Scientist: The target is the MaoC dehydratase-like protein from Actinoplanes.

Target sequence: MTIDDKPPGAIRTFAEEDYRYGTGPLRIRIDRVLAGTPLQHDGDLWYEVEGVEVSDQGQVVGPRRATVRASRLPMIRRP

Starting minibinder: MRTYRFGELTLTVDGGTAVIEAPPMRPNIVYRNDVRVEASSPDRVTLRFQFQSLRLPLPPAEEVARELRRILRRQ

The predicted pose of the binder on its target:
Amino acid sequence: MTIDDKPPGAIRTFAEEDYRYGTGPLRIRIDRVLAGTPLQHDGDLWYEVEGVEVSDQGQVVGPRRATVRASRLPMIRRP
Amino acid sequence: MRTYRFGELTLTVDGGTAVIEAPPMRPNIVYRNDVRVEASSPDRVTLRFQFQSLRLPLPPAEEVARELRRILRRQ
């Protein structure tokens, strides 16, 4: 299953508690969700995503991979 | 092959390769030389590899970072 978010320029902001091993909010334009089923951890489901991290000013920071709480990912159009 | 544990971090080294594990991430197989380690604060260590930045609560951070760099660069 993949996320088919056709406007891939959308910047998502994840709170610190909604992604693993970071500090502060993560601002990222998600390009894809990595293959596989969601990962279970501490009673929650998590996805690994790849994209481009952006600053609070909207500037590109660089490529980023992150592990994000599944309930915070954009709506998937497919089942 | 040697395995080291630092809090939630499990680091396994074998030859030029390391396996980095921290739940809930899947294990990441990387070249030892591609991992950067820094003490980002007195109580946090940051590992950077494959476009990931793992900030781990591993006090005392300077000592832990030094040990991690030793493990990763040792041949």

Colleague: All structures and binding changes here are computed predictions, not laboratory measurements.

Scientist: What do the binder substitutions p.Pro24His and p.Arg55Thr do together?

Colleague: Computed binding goes down. In the starting design, our template, loop residue Pro24 rests against target Arg20, His41 and Trp46, while strand residue Arg55 forms a backbone hydrogen bond with target Tyr21. The variant has no reliable placement, and neither substitution can be blamed alone.

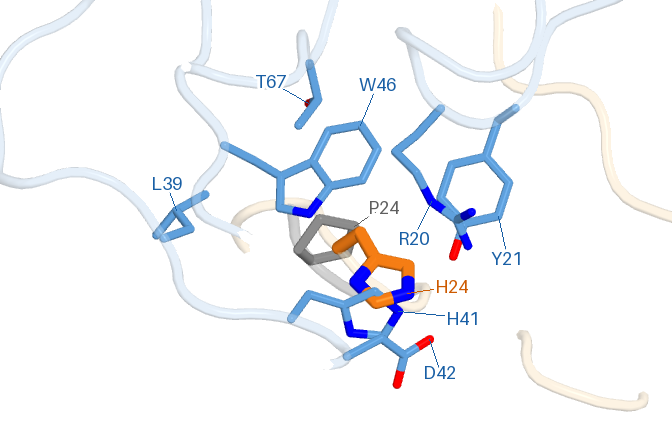
Binder p.Pro24His is overlaid on the template pose, with the old side chain gray, the new one orange, and target residues including Arg20, His41 and Trp46 blue. Dashes in these pictures mark polar contacts in a single prediction; the text follows the consensus of the predictions, so the two can differ.

Scientist: What about p.Arg26Ile?

Colleague: It is disfavored by the calculation. From its loop, binder Arg26 hydrogen-bonds to the target's Thr37 backbone and Glu48, and lies against Leu39. Isoleucine lacks that reach and polar tip, which may be why the binder's position becomes uncertain.

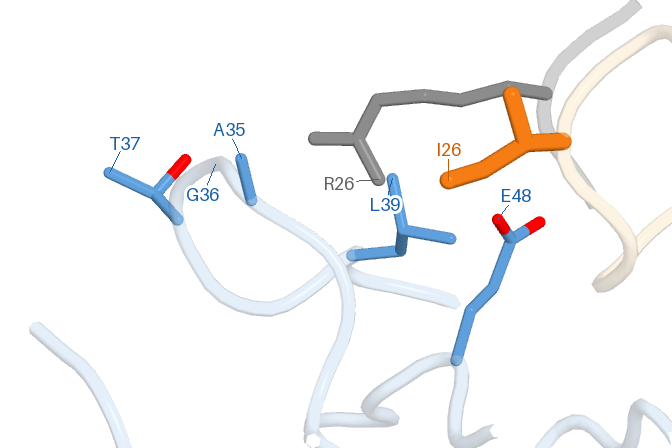
Binder p.Arg26Ile is overlaid on the template pose near target Thr37, Leu39 and Glu48.

Scientist: And p.Gln50Ala with p.Arg55Glu?

Colleague: A predicted loss. Binder Gln50, in a loop, only grazes target Arg65, while binder Arg55 lies along target Gly22 and Thr23. No dependable complex emerges to show whether the shortening or the charge reversal matters.

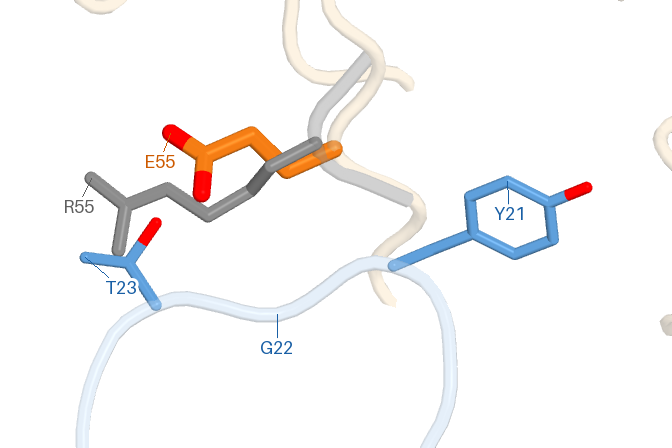
Binder p.Arg55Glu is overlaid on the template pose beside target Tyr21, Gly22 and Thr23.

Scientist: How do the strand substitutions p.Gln52Tyr and p.Ser53Asn fare?

Colleague: They are expected to reduce affinity. Binder Gln52 leans on target Arg65, and binder Ser53 brushes target Tyr21 and Arg64. Tyrosine may fit poorly in glutamine's place, but the variant cannot be placed well enough to tell.

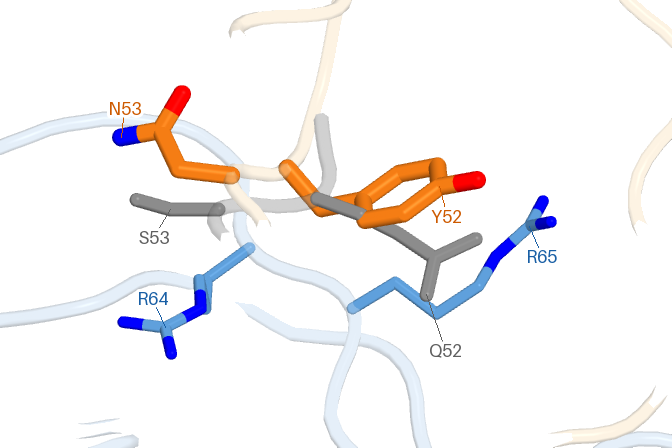
Binder p.Gln52Tyr and p.Ser53Asn are overlaid on the template pose near target Arg64 and Arg65.

Scientist: What happens with p.Glu8Gln and p.Arg26His?

Colleague: Predicted binding is reduced, with no trustworthy pose. Binder Glu8, in a loop, forms a salt bridge with target Arg20 and a hydrogen bond with Tyr21. Glutamine removes the charge for that bridge, and histidine shortens the reach at position 26; either could contribute.

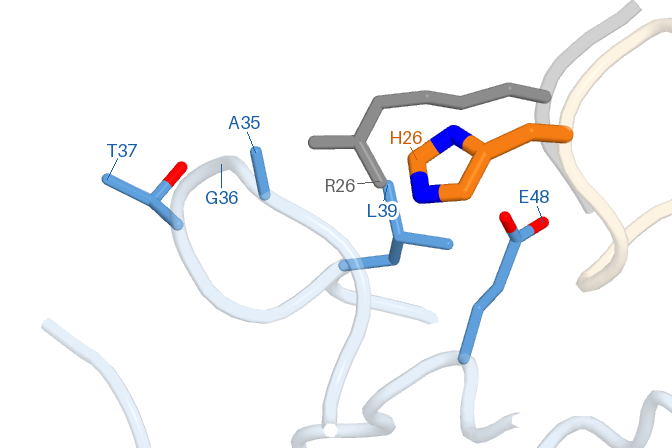
Binder p.Arg26His is overlaid on the template pose near target Thr37, Leu39 and Glu48.

Scientist: And p.Asn28His with p.Ser53Arg?

Colleague: Computed binding goes up sharply, and this variant becomes the template. Where serine hardly reached the target, binder Arg53 forms a salt bridge with target Glu53 and lies against target Arg64, despite their like charges. Strand position 28 merely trades a glancing contact with target Arg65 for one with Glu48. The bridge is the likelier explanation, though the substitutions are not separated.

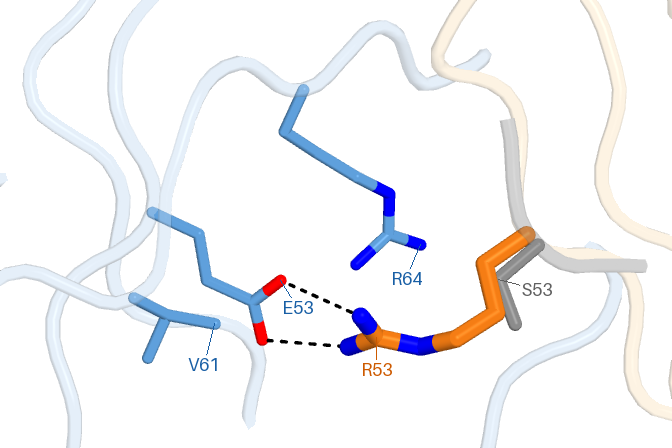
Binder p.Ser53Arg is shown with target Glu53, Val61 and Arg64.

Scientist: What about p.Phe51Tyr with p.Arg55Tyr?

Colleague: Predicted binding is essentially unchanged, so the template stays. In its loop, binder Tyr51 keeps phenylalanine's contacts with target Pro63 and Arg64 and its backbone bond to Arg65, adding some packing there. Binder Tyr55 keeps its backbone bond and covers target Tyr21 through Thr23. The extra contact brings no evident net benefit.

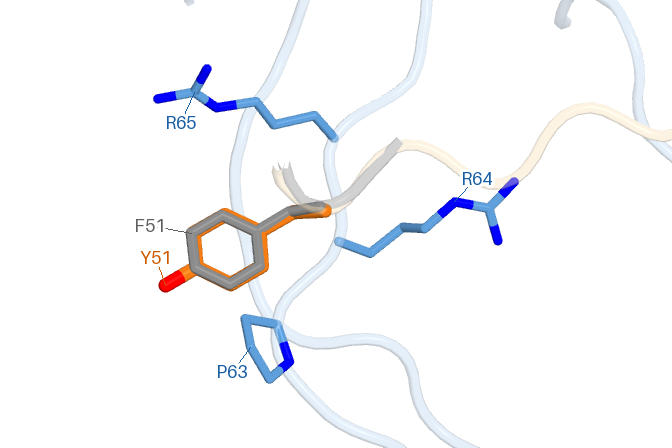
Binder p.Phe51Tyr is shown with target Pro63, Arg64 and Arg65.

Scientist: How about p.Pro24Arg and p.His28Arg?

Colleague: A large predicted loss, leaving no credible pose. Binder Pro24 sits among target Arg20, His41, Trp46 and Thr67, whereas binder His28 is peripheral. As with histidine earlier, a larger residue at 24 may crowd that site, though both variants carry a second substitution.

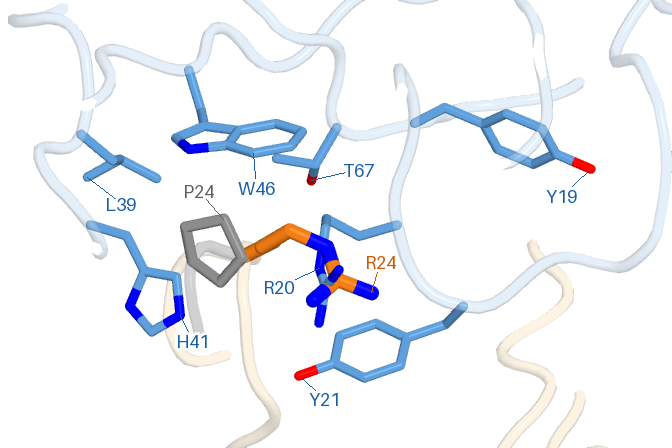
Binder p.Pro24Arg is overlaid on the template pose among target Arg20, His41, Trp46 and Thr67.

Scientist: What do p.Gln52Glu and p.Leu54Met do?

Colleague: The calculation disfavors them. In this template, binder Gln52 hydrogen-bonds to target Glu48; glutamate loses that bond and sets two negative charges close together. Binder Met54 rests on target Tyr21 as leucine did, so repulsion is the more plausible cause.

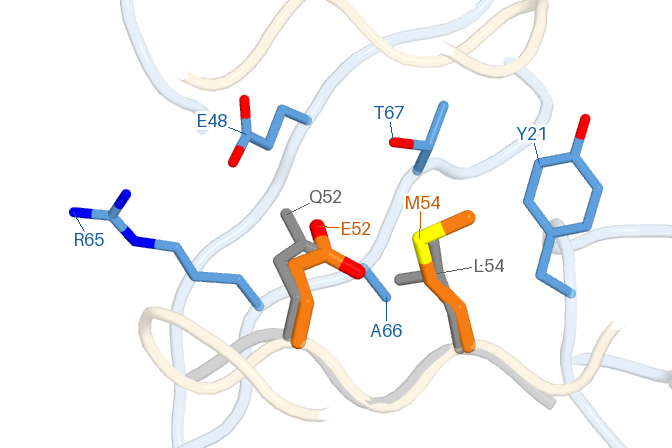
Binder p.Gln52Glu and p.Leu54Met are shown with target Tyr21, Glu48 and Arg65.

Scientist: And p.Ala22Trp with p.Arg53Asn?

Colleague: Computed binding goes down steeply, and the pose becomes unreliable. Asparagine cannot keep the salt bridge to target Glu53, and tryptophan may be too bulky where the binder's loop residue Ala22 meets target Tyr21. Their shares are unresolved.

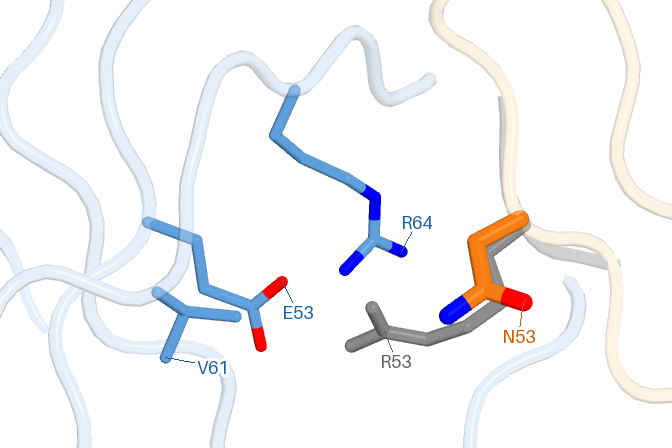
Binder p.Arg53Asn is overlaid on the template pose near target Glu53, Val61 and Arg64.

Scientist: What does p.Ala22Leu do alone?

Colleague: Predicted binding is improved, and leucine joins the template. It contacts target Tyr21 as alanine did, probably covering the ring more fully. Elsewhere, binder Met25 now meets that tyrosine, binder Phe51 settles against target Arg65, and binder Arg53 gains a backbone hydrogen bond to target Arg64.

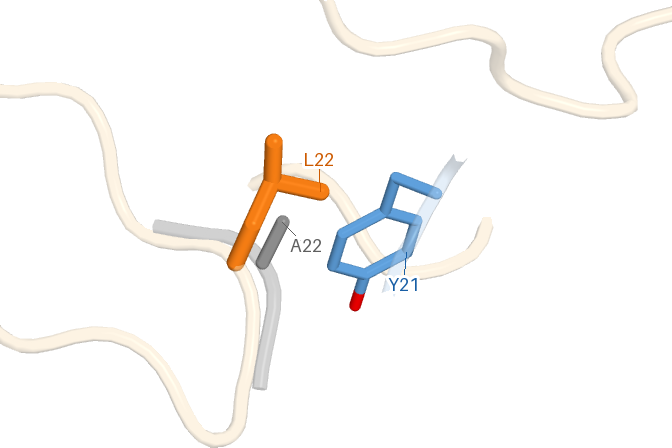
Binder p.Ala22Leu is shown with target Tyr21.

Scientist: How about p.Pro23Tyr with p.Gln50Trp?

Colleague: That pair is expected to reduce affinity greatly. Binder Tyr23 keeps the loop's contacts with target Tyr21 and His41 and adds Leu39 and Gln40. However, binder Trp50 finds no stable partner, and binder Glu8 loses its salt bridge to target Arg20. The local additions may come at the expense of contacts elsewhere.

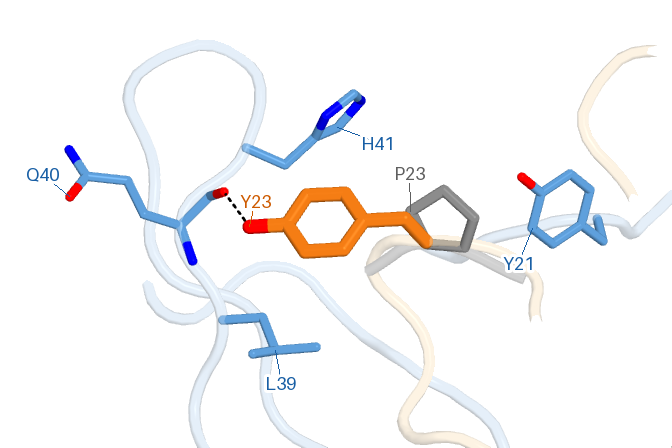
Binder p.Pro23Tyr is shown with target Tyr21, Leu39, Gln40 and His41.

Scientist: And p.Gln50Ile with p.Phe51Tyr?

Colleague: Predicted binding is greatly reduced. Local contacts do not explain it: binder Ile50 still skims target Arg65, and binder Tyr51 keeps phenylalanine's partners. A salt bridge between binder Arg26 and target Glu48 disappears, which may contribute. Tyrosine appeared earlier in a neutral pair, casting some suspicion on isoleucine, but that template was different.

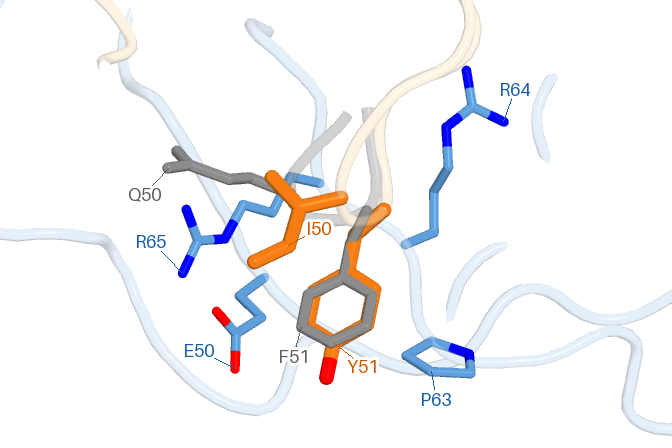
Binder p.Gln50Ile and p.Phe51Tyr are shown with target Glu50, Pro63, Arg64 and Arg65.

Scientist: What happens with p.Pro24Gly and p.Arg55Gly?

Colleague: A predicted gain, and both enter the template. Binder Gly24 exchanges proline's packing for a backbone hydrogen bond to target Thr67. Binder Gly55 gives up arginine's contacts with target Thr23 but retains the backbone bond to Tyr21, which needs no side chain.

The binder also shifts. Its Arg26 gains packing against target Leu34, a salt bridge with Glu50 and a backbone bond to Arg65. Binder Pro23 and Phe51 lose their backbone bonds to target Tyr21 and Arg65, respectively. Glycine's small size and flexibility may permit this new seating, though neither substitution can take sole credit.

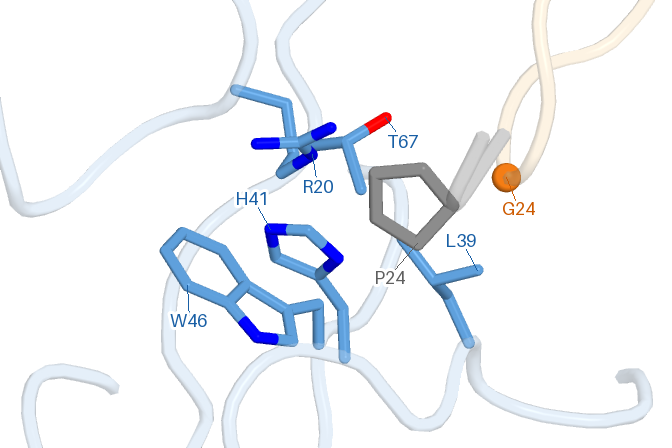
Binder p.Pro24Gly is shown with target Arg20, His41, Trp46 and Thr67.

Scientist: What about p.Thr46Asp with p.Phe51Val?

Colleague: They are strongly disfavored by the calculation, with no convincing placement. The template's Phe51 now lies across target Val61, Gly62 and Pro63, a stretch valine is probably too small to cover. Binder Thr46, on a strand, scarcely reaches target Thr23, but a new charge there could also matter.

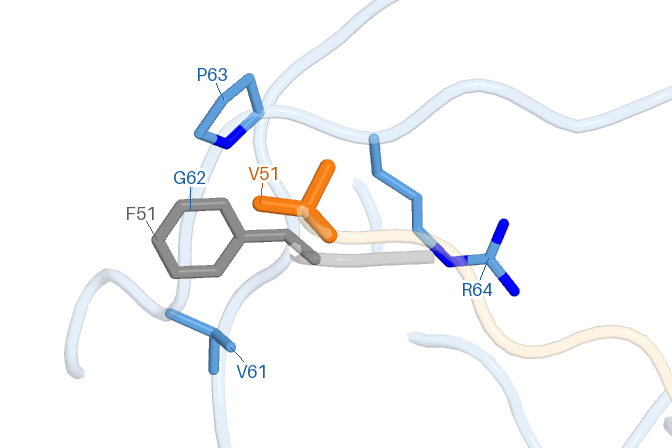
Binder p.Phe51Val is overlaid on the template pose near target Val61, Gly62 and Pro63.

Scientist: And p.Gln52Ser alone?

Colleague: Computed binding goes down a long way. Binder Gln52 hydrogen-bonds to target Arg64 and to the backbone of Pro63 and Arg65. Serine makes only faint contact, apparently too short to sustain that network. The effect spreads: binder Gly24 and His28 lose their hydrogen bonds to target Thr67 and Arg65, and binder Phe51 leaves target Val61.

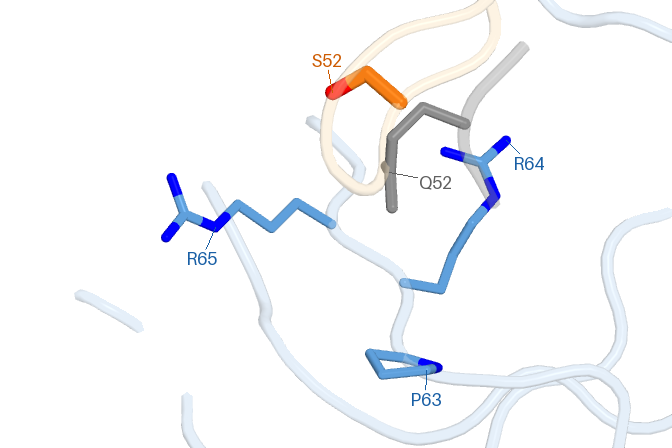
Binder p.Gln52Ser is shown with target Pro63, Arg64 and Arg65.

Scientist: How do p.Thr46Gln and p.Arg53Trp fare?

Colleague: They bring a large predicted loss. Binder position 46 remains marginal beside target Thr23. Tryptophan still rests on that threonine, but loses arginine's hydrogen bond to it and the salt bridge with target Glu53. This suggests that bulk cannot replace those polar interactions.

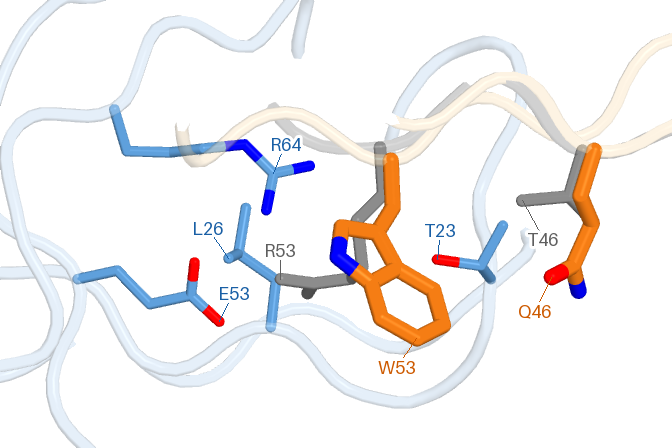
Binder p.Thr46Gln and p.Arg53Trp are shown with target Thr23, Glu53 and Arg64.

Scientist: Which design ranks best overall?

Colleague: The template carrying p.Ala22Leu, p.Pro24Gly, p.Asn28His, p.Ser53Arg and p.Arg55Gly, whose predicted binding is greatly improved over the start.

Its sequence: MRTYRFGELTLTVDGGTAVIELPGMRPHIVYRNDVRVEASSPDRVTLRFQFQRLGLPLPPAEEVARELRRILRRQ

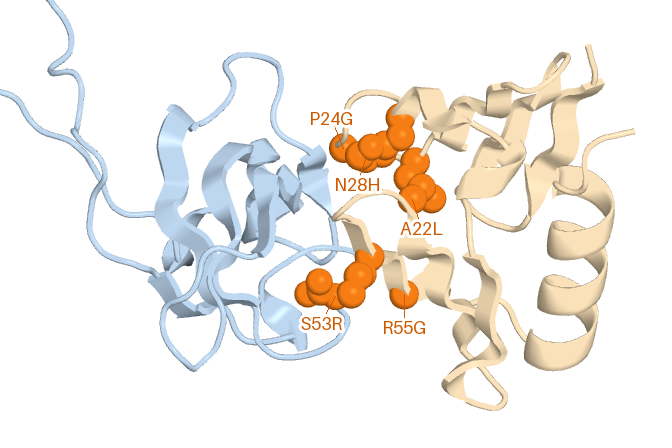
The final complex shows the target in pale blue and the binder in pale orange, with side chains that differ from the start as orange spheres.

Scientist: So what does this target want from a binder?

Colleague: The predictions favor nonpolar side chains around target Tyr21, supplied by binder Leu22, Met25, Leu54, Leu56 and Pro57, with a backbone hydrogen bond from position 55. Along the target strand from Val61 to Arg65, they favor an aromatic ring at binder position 51 and glutamine's long, neutral amide at 52.

Complementary charges complete the modelled interface: binder Glu8 with target Arg20, binder Arg26 with target Glu48 and Glu50, binder Arg44 with target Glu16, and binder Arg53 with target Glu53. Single substitutions support the binder's Leu22, Arg26 and Gln52 most directly, while glycines at 24 and 55 are favored as a pair.

The calculations argue against replacing binder Arg26 or shortening Gln52. Less certainly, since the evidence comes from pairs, they argue against replacing Arg53, neutralizing Glu8, making 52 acidic, shrinking 51, altering Gln50, or adding bulk at 23 or 24.